An arginine on one strand of the target, a DUF1330 domain-containing protein from Pseudomonadota, meets all three binding loops (CDRs) of the starting nanobody. The site around it mixes hydrophobic side chains with charged ones on strands and helices. Every structure and outcome here is a model's prediction, not a laboratory measurement.

Target: MSPPRCYMIIIARLGDRQRFLDGYARAVPPLVEKFGGRYVIRGSGGRFLEGGWCDNPSALVSEWPSKAAALAFWNSPEYAEAKKLREGAGDFQVLLIEAA

Starting nanobody: EVQLLESGGGEVQPGGSLRLSCAASGFTLRYEDMSWYRQAPGKQREWVSIILFNGNIKYAESVKGRFTISRDNAKNTLYLQMSSLRAEDTAVYYCARSFFLFGDKYSEENVDYWGQGTLVTVKP

A model of the two together, with the target as the first chain:
């Protein structure tokens, strides 16, 4: 029986769009693929219908074959370096959640 | 250094076909949202087509059924196959790297790098 799929959900208020695009957004997709994940949502200009944290949030959602795969990516030295590229580019909340 | 280099433009008779290419360097094309725009003489640049990072494809209504966007990830190259060309397709065609939301507008505001353009002329 396979482990449940896992989703890493990033909600962001981007302050420096070009810096985010040139840095983090370019560096991370190969790492996601390397660790077995794939993006399912990648977008700007979202809208909270209730309880909004910010105006026009962006969302990045990746799907993973398991929680273990997602955490292997998250805890990797490669991601630690890539994560630095989003410092100062915005505010981020990151949620990891297993599907049923 | 990010670069987008278009080629394949030229003169063609109405009803003809052309294939435009856009060689990308300085980034890996397969991870990006990539688009084609065009600018006819005296008009604003308009969106033509996009291929999203996940492979989903959209076309402007004016080109649906006549144009096909594609990419070759091994060559890091974006293509636009144009057929059934009309005089109103005469324009400079631009390759562009974009960042789009699901449901986002396909406007120039979402483009972060432009190519130099390649001219397509459909003879009257």
């Amino acid at each position: 029986m396979s482990p449940p799929r896992c989703y890493m959900i990033i909600i962001a208020r981007l302050g420096d769009r070009q810096r985010f695009l040139d840095g983090y957004a370019r560096a991370v997709p190969p790492l996601v693929e390397k660790f077995g994940g794939r993006y399912v949502i990648r977008g700007s200009g979202g809208r909270f219908l209730e309880g909004g944290w910010c105006d026009n949030p962006s969302a990045l959602v990746s799907e993973w074959p398991s929680k273990a795969a997602a955490l292997a990516f998250w805890n990797s030295p490669e991601y630690a370096e890539a994560k630095k590229l989003r410092e100062g580019a915005g505010d981020f909340q990151v949620l990891l959640i297993e599907a049923a | 250094e990010v670069q987008l280099l278009e080629s394949g433009g030229g003169e063609v008779q109405p009803g003809g076909s052309l294939r435009l290419s856009c060689a990308a360097s300085g980034f890996t094309l397969r991870y990006e949202d990539m688009s084609w725009y065009r600018q006819a003489p005296g008009k604003q640049r308009e969106w033509v087509s996009i291929i999203l990072f996940n492979g989903n494809i959209k076309y402007a209504e004016s080109v649906k059924g006549r144009f096909t966007i594609s990419r070759d990830n091994a060559k890091n190259t974006l293509y636009l196959q144009m057929s059934s060309l009309r005089a109103e397709d005469t324009a400079v065609y631009y390759c562009a790297r974009s960042f789009f939301l699901f449901g986002d507008k396909y406007s120039e505001e979402n483009v972060d790098y432009w190519g130099q353009g390649t001219l397509v002329t459909v003879k009257p």

Numbering runs sequentially along each chain rather than by an antibody scheme, which makes that arginine target R42. Each step changes the binder and is compared with the reference, the best design so far.

## Step 1: positions 32 and 104

The changes are E to D at position 32, which grazes target R42, and D to G at position 104, which has no stable contact. The predicted effect on binding is neutral. Binder D32 forms a salt bridge with target R26, but the starting design remains the reference.

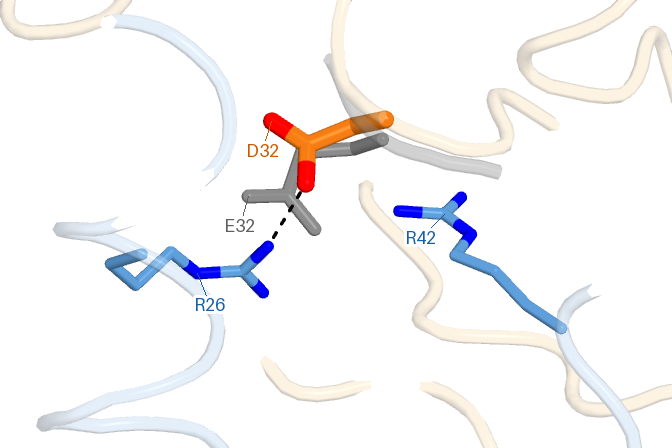
E to D at position 32, old side chain gray and new orange, with target R26 and R42 in blue. The close-ups each come from a single predicted structure, whose polar contacts are dashed; some don't hold up in repeat predictions, and the text doesn't count them.

## Step 2: positions 99 and 104

F to N at position 99 replaces a ring resting on target L21, R42, G43 and S44, alongside D to G at position 104 again. My read: probably no real difference in predicted affinity, so neither is kept. Binder N99 retains only target L21, but neighboring F100 gains contacts that may compensate.

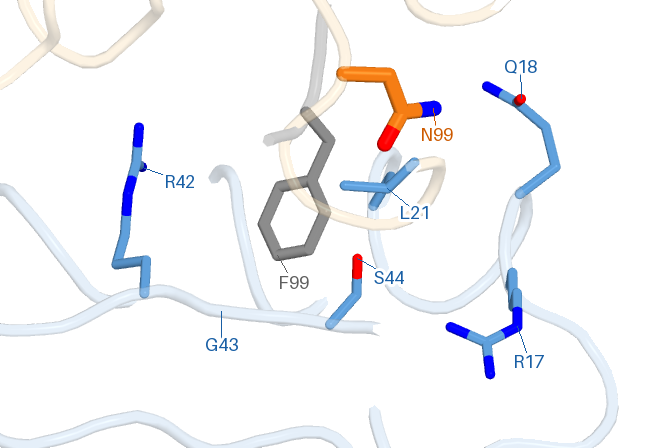
F to N at position 99, with target L21, R42, G43 and S44.

## Step 3: positions 31 and 102

Y to G at position 31 accompanies F to V at position 102, which has no stable contact. Binder Y31 lies against target P29 and P30 and hydrogen-bonds to target E33 and, through its backbone, R42. Next to the reference, this variant is predicted to bind far worse. No reliable pose emerges, plausibly because glycine cannot cover the prolines.

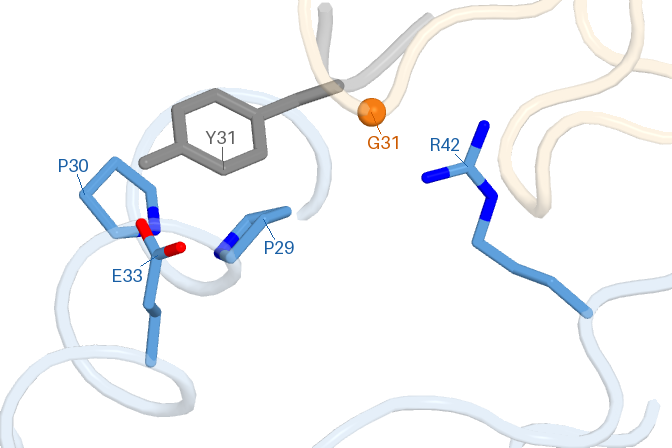
Y to G at position 31, overlaid on the reference pose, with target P29, P30, E33 and R42.

## Step 4: positions 26 and 32

G to Y at position 26 and E to Y at position 32 replace residues that brush target R26 and R42, respectively. Given both, the binder is expected to bind worse. Its placement becomes uncertain, so contacts cannot explain the loss.

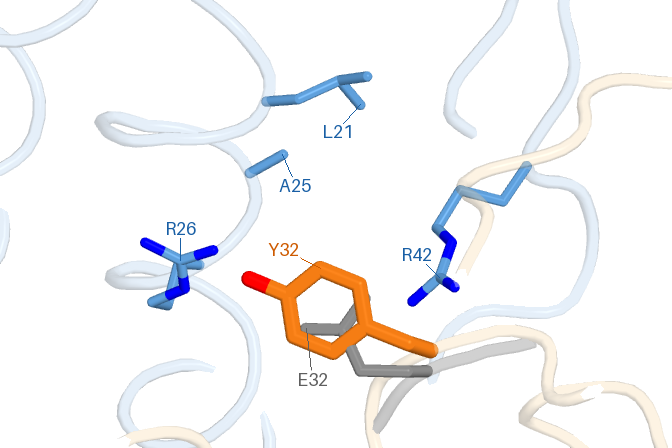
E to Y at position 32, overlaid on the reference pose, with target L21, A25, R26 and R42.

## Step 5: positions 30 and 31

R to N at position 30 replaces a salt-bridge partner of target E33, and Y to M at position 31 replaces the ring on the prolines. The predicted effect is strongly unfavorable for binding. There is no dependable pose, perhaps because E33 loses both partners.

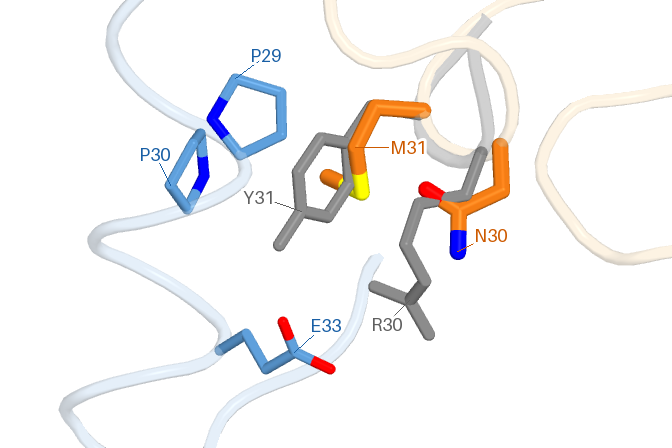
R to N at position 30 and Y to M at 31, overlaid on the reference pose, with target P29, P30 and E33.

## Step 6: positions 30 and 113

Next come R to K at position 30, which pairs with target E33, and Y to H at position 113, which hydrogen-bonds to target D22. My read: probably a gain in predicted affinity, and this becomes the reference.

Binder K30 keeps the salt bridge, while H113 holds no contact. The backbones of binder L101 and F102 gain hydrogen bonds to target S58 and S44, so CDR3 may sit better, though neither change can be credited alone.

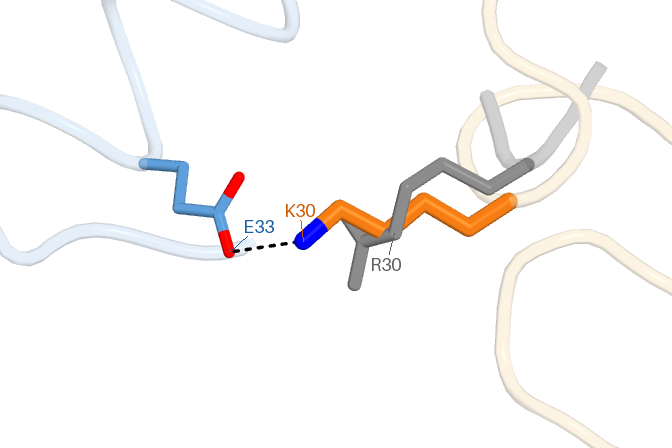
R to K at position 30, with target E33.

## Step 7: positions 53 and 103

F to Y at position 53 alters a ring against target Y39 and R42. G to R at position 103 replaces a glycine whose backbone hydrogen-bonds to target S44. Compared with the reference, modelled binding is worse. Binder Y53 adds a hydrogen bond to target R42's backbone, but R103 loses its contact and nearby CDR3 contacts disappear, which may outweigh it.

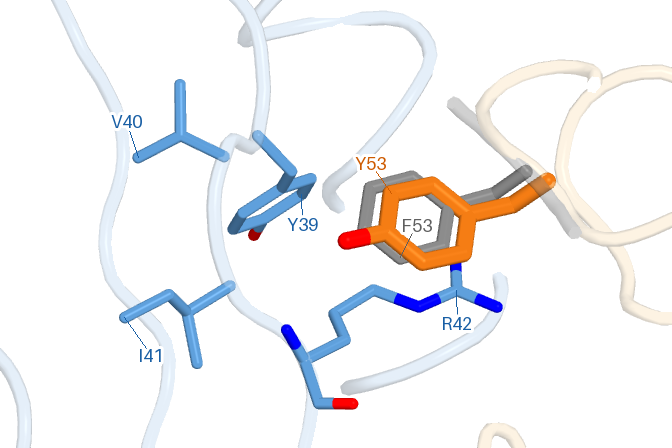
F to Y at position 53, with target Y39 through R42.

## Step 8: positions 100 and 102

F to W at position 100 enlarges a ring that only skims the target. F to G at position 102 strips a residue contacting target L14, R17, L21 and S44. With these, the binder is expected to bind better, and both carry forward.

Binder W100 nestles against target F20, A25, P29, Y39, R42 and L60, while G102 makes only glancing contact. The larger ring probably suits this mostly hydrophobic patch, and glycine's flexibility may help it get there.

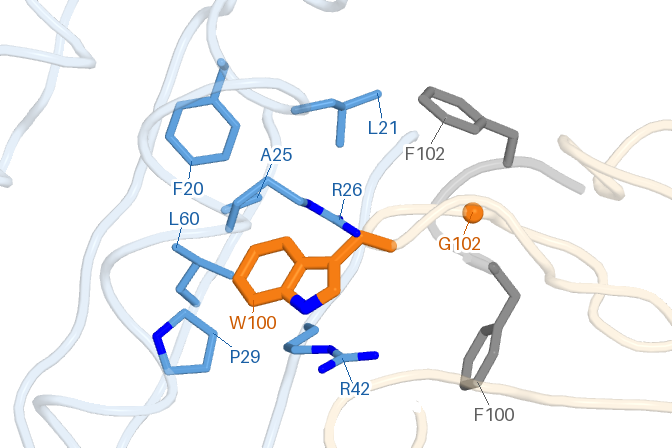
F to W at position 100 and F to G at 102, old binder overlaid on the new pose, with target F20, A25, P29, R42 and L60.

## Step 9: positions 31 and 103

Y to S at position 31 removes the ring on target P29, P30 and E33. It comes with G to Q at position 103, which grazes target S44. The computed effect on binding is very unfavorable. No convincing pose remains; serine keeps a hydroxyl but probably lacks tyrosine's reach.

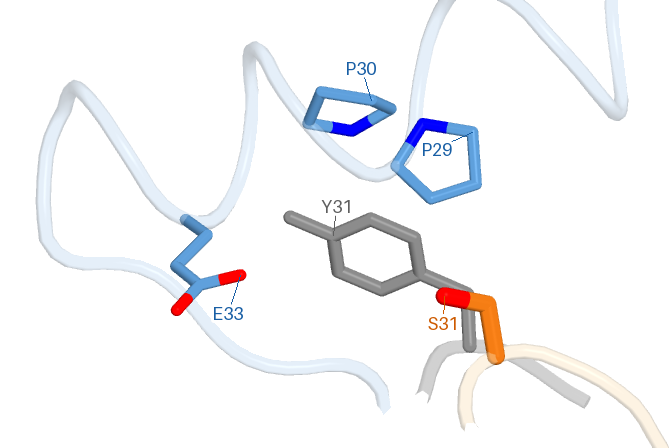
Y to S at position 31, with target P29, P30 and E33.

## Step 10: positions 31 and 97

Y to P at position 31 replaces the same ring, and R to H at position 97 removes a positive charge near target R26. My read: probably a large loss in predicted affinity. The pose is unresolved. Any relief from repulsion seems too small to offset losing the tyrosine.

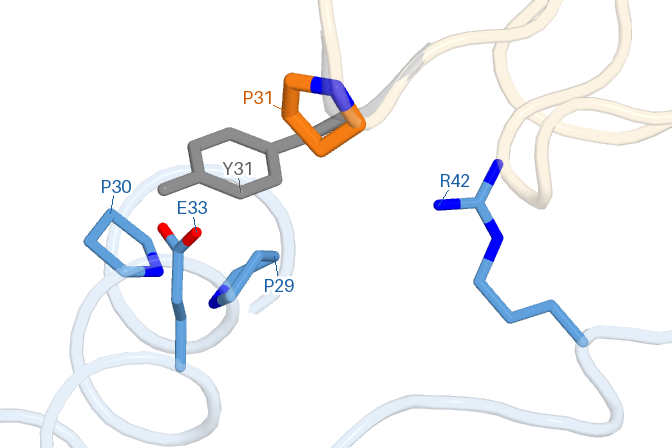
Y to P at position 31, overlaid on the reference pose, with target P29, P30, E33 and R42.

## Step 11: positions 100 and 103

W to F at position 100 shrinks the ring on the hydrophobic patch, alongside G to S at position 103, beside target S44. Against the reference, predicted binding is far worse. The pose shifts, binder F100 merely brushes target R42, and S103 holds nothing. The smaller ring may anchor the loop poorly.

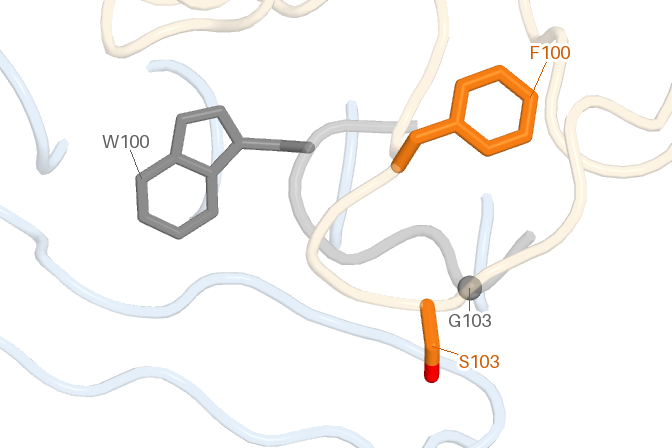
W to F at position 100 and G to S at 103, old binder overlaid on the new pose.

## Step 12: positions 32 and 99

E to D at position 32 shortens a side chain now paired with target R26. F to D at position 99 replaces a ring now only skimming target R17 and L21. Given these, the binder is predicted to bind better, making a new reference.

Binder D32 keeps its salt bridge, and D99 adds one with target R17. Trading an underused ring for a complementary charge is a plausible reason, though the changes are not separated.

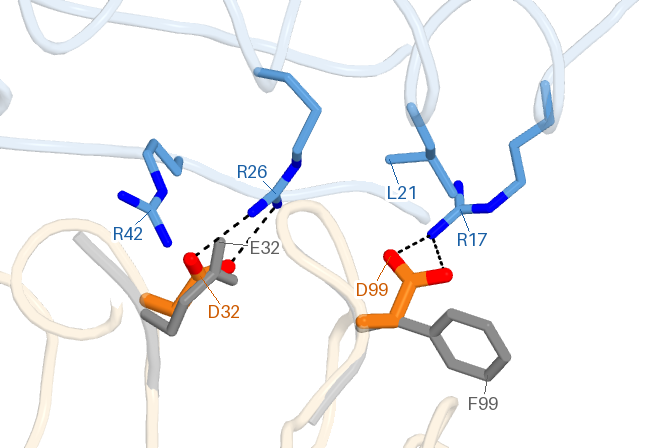
E to D at position 32 and F to D at 99, with target R17, L21, R26 and R42.

## Step 13: positions 100 and 102

W to F at position 100, on the hydrophobic patch, joins G to F at position 102, which grazes target R17 and S44. The predicted effect is strongly unfavorable for binding. Binder F102 reaches target R17, and F100 meets target L21, A25 and R42. Losing the ring's contacts with target F20, P29, Y39 and L60 probably contributes.

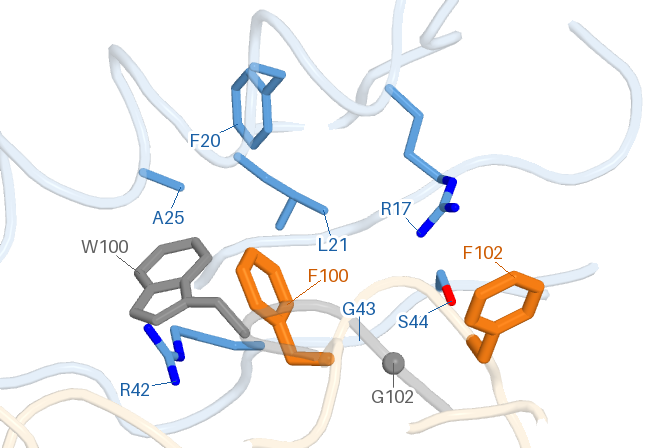
W to F at position 100 and G to F at 102, with target R17, F20, L21, A25 and R42.

## Step 14: positions 53 and 99

F to N at position 53 removes the ring against target Y39 and R42, and D to G at position 99 removes target R17's partner. I read this as a large drop in predicted affinity. Binder N53 hydrogen-bonds to target R42 and G99 holds nothing, apparently a poor exchange for packing and a salt bridge.

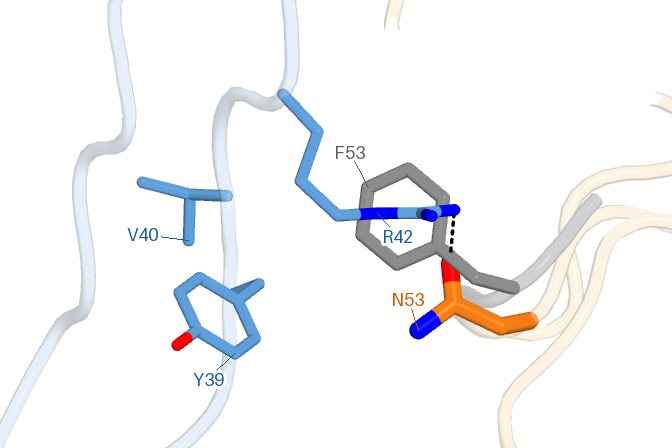
F to N at position 53, with target Y39, V40 and R42.

## Step 15: positions 27 and 100

F to Y at position 27, which brushes target R26, accompanies W to S at position 100, on the hydrophobic patch. Next to the reference, modelled binding is far worse. Binder Y27 has no lasting contact, and S100 only skims the patch, probably too small and polar to cover it.

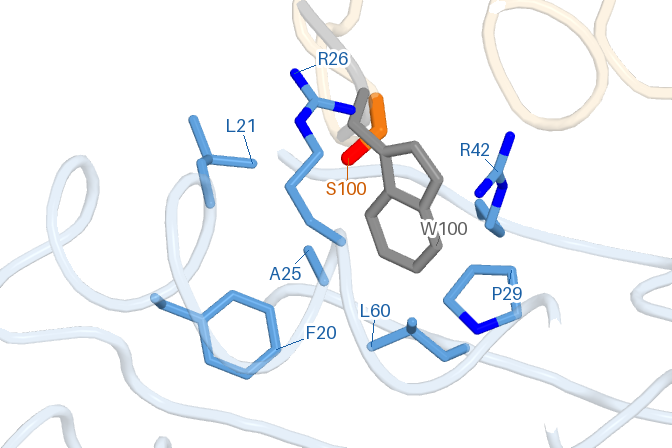
W to S at position 100, with target F20, A25, P29, R42 and L60.

## Step 16: positions 27 and 101

F to Q at position 27, near target R26, joins L to S at position 101, which lies against target F20, L21 and G43 and hydrogen-bonds to S44. With both, the binder is expected to bind far worse. Binder Q27 stays peripheral, and S101 hydrogen-bonds to target R17 and S44. Binder W100 loses target P29 and Y39, suggesting that leucine also braces its neighbor.

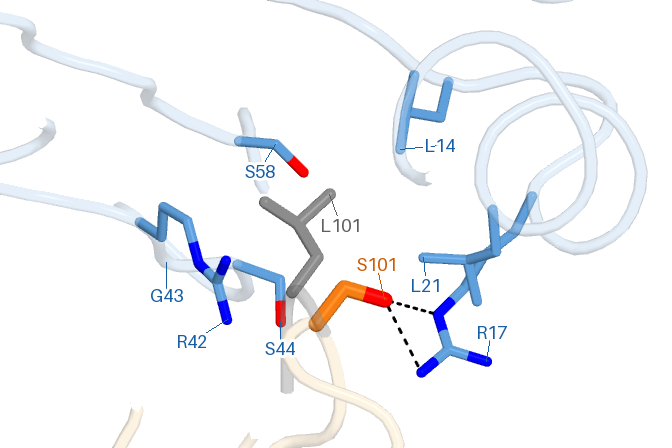
L to S at position 101, with target R17, L21, G43 and S44.

## Step 17: positions 30 and 32

K to G at position 30 and D to S at position 32 replace the partners of target E33 and R26. The computed effect on binding is very unfavorable. Neither newcomer holds a contact, and binder Y31 slips off the prolines, so the flanking salt bridges may help position it.

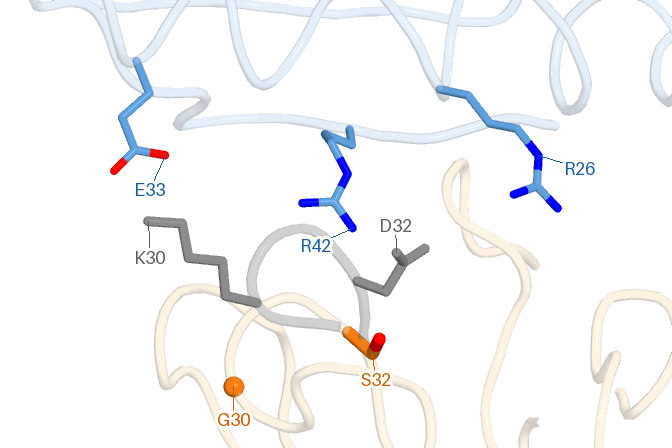
K to G at position 30 and D to S at 32, with target R26, E33 and R42.

## What the target wants

The best design comes from step 12 and is predicted to bind far better than the start. It carries K30, D32, D99, W100, G102 and H113.

Final nanobody: EVQLLESGGGEVQPGGSLRLSCAASGFTLKYDDMSWYRQAPGKQREWVSIILFNGNIKYAESVKGRFTISRDNAKNTLYLQMSSLRAEDTAVYYCARSDWLGGDKYSEENVDHWGQGTLVTVKP

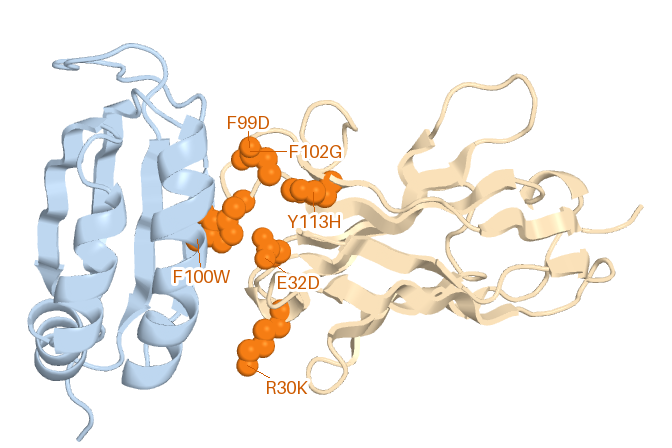
The final complex, target pale blue and binder pale orange, with changed side chains as orange spheres.

Because changes come in pairs, individual roles are inferred. The predictions favor tryptophan at binder position 100 and leucine at 101 on the hydrophobic patch, followed by a flexible glycine. They also favor tyrosine at 31 across the target's prolines and phenylalanine at 53 against target Y39 and R42. Around these belong complementary charges: binder K30, D32, D33 and D99 face target E33, R26, R42 and R17, respectively.

Avoid replacing binder Y31, shrinking W100, making positions 53 or 101 small and polar, or removing the charges flanking Y31. In these predictions, a new hydrogen bond is no dependable substitute for lost packing.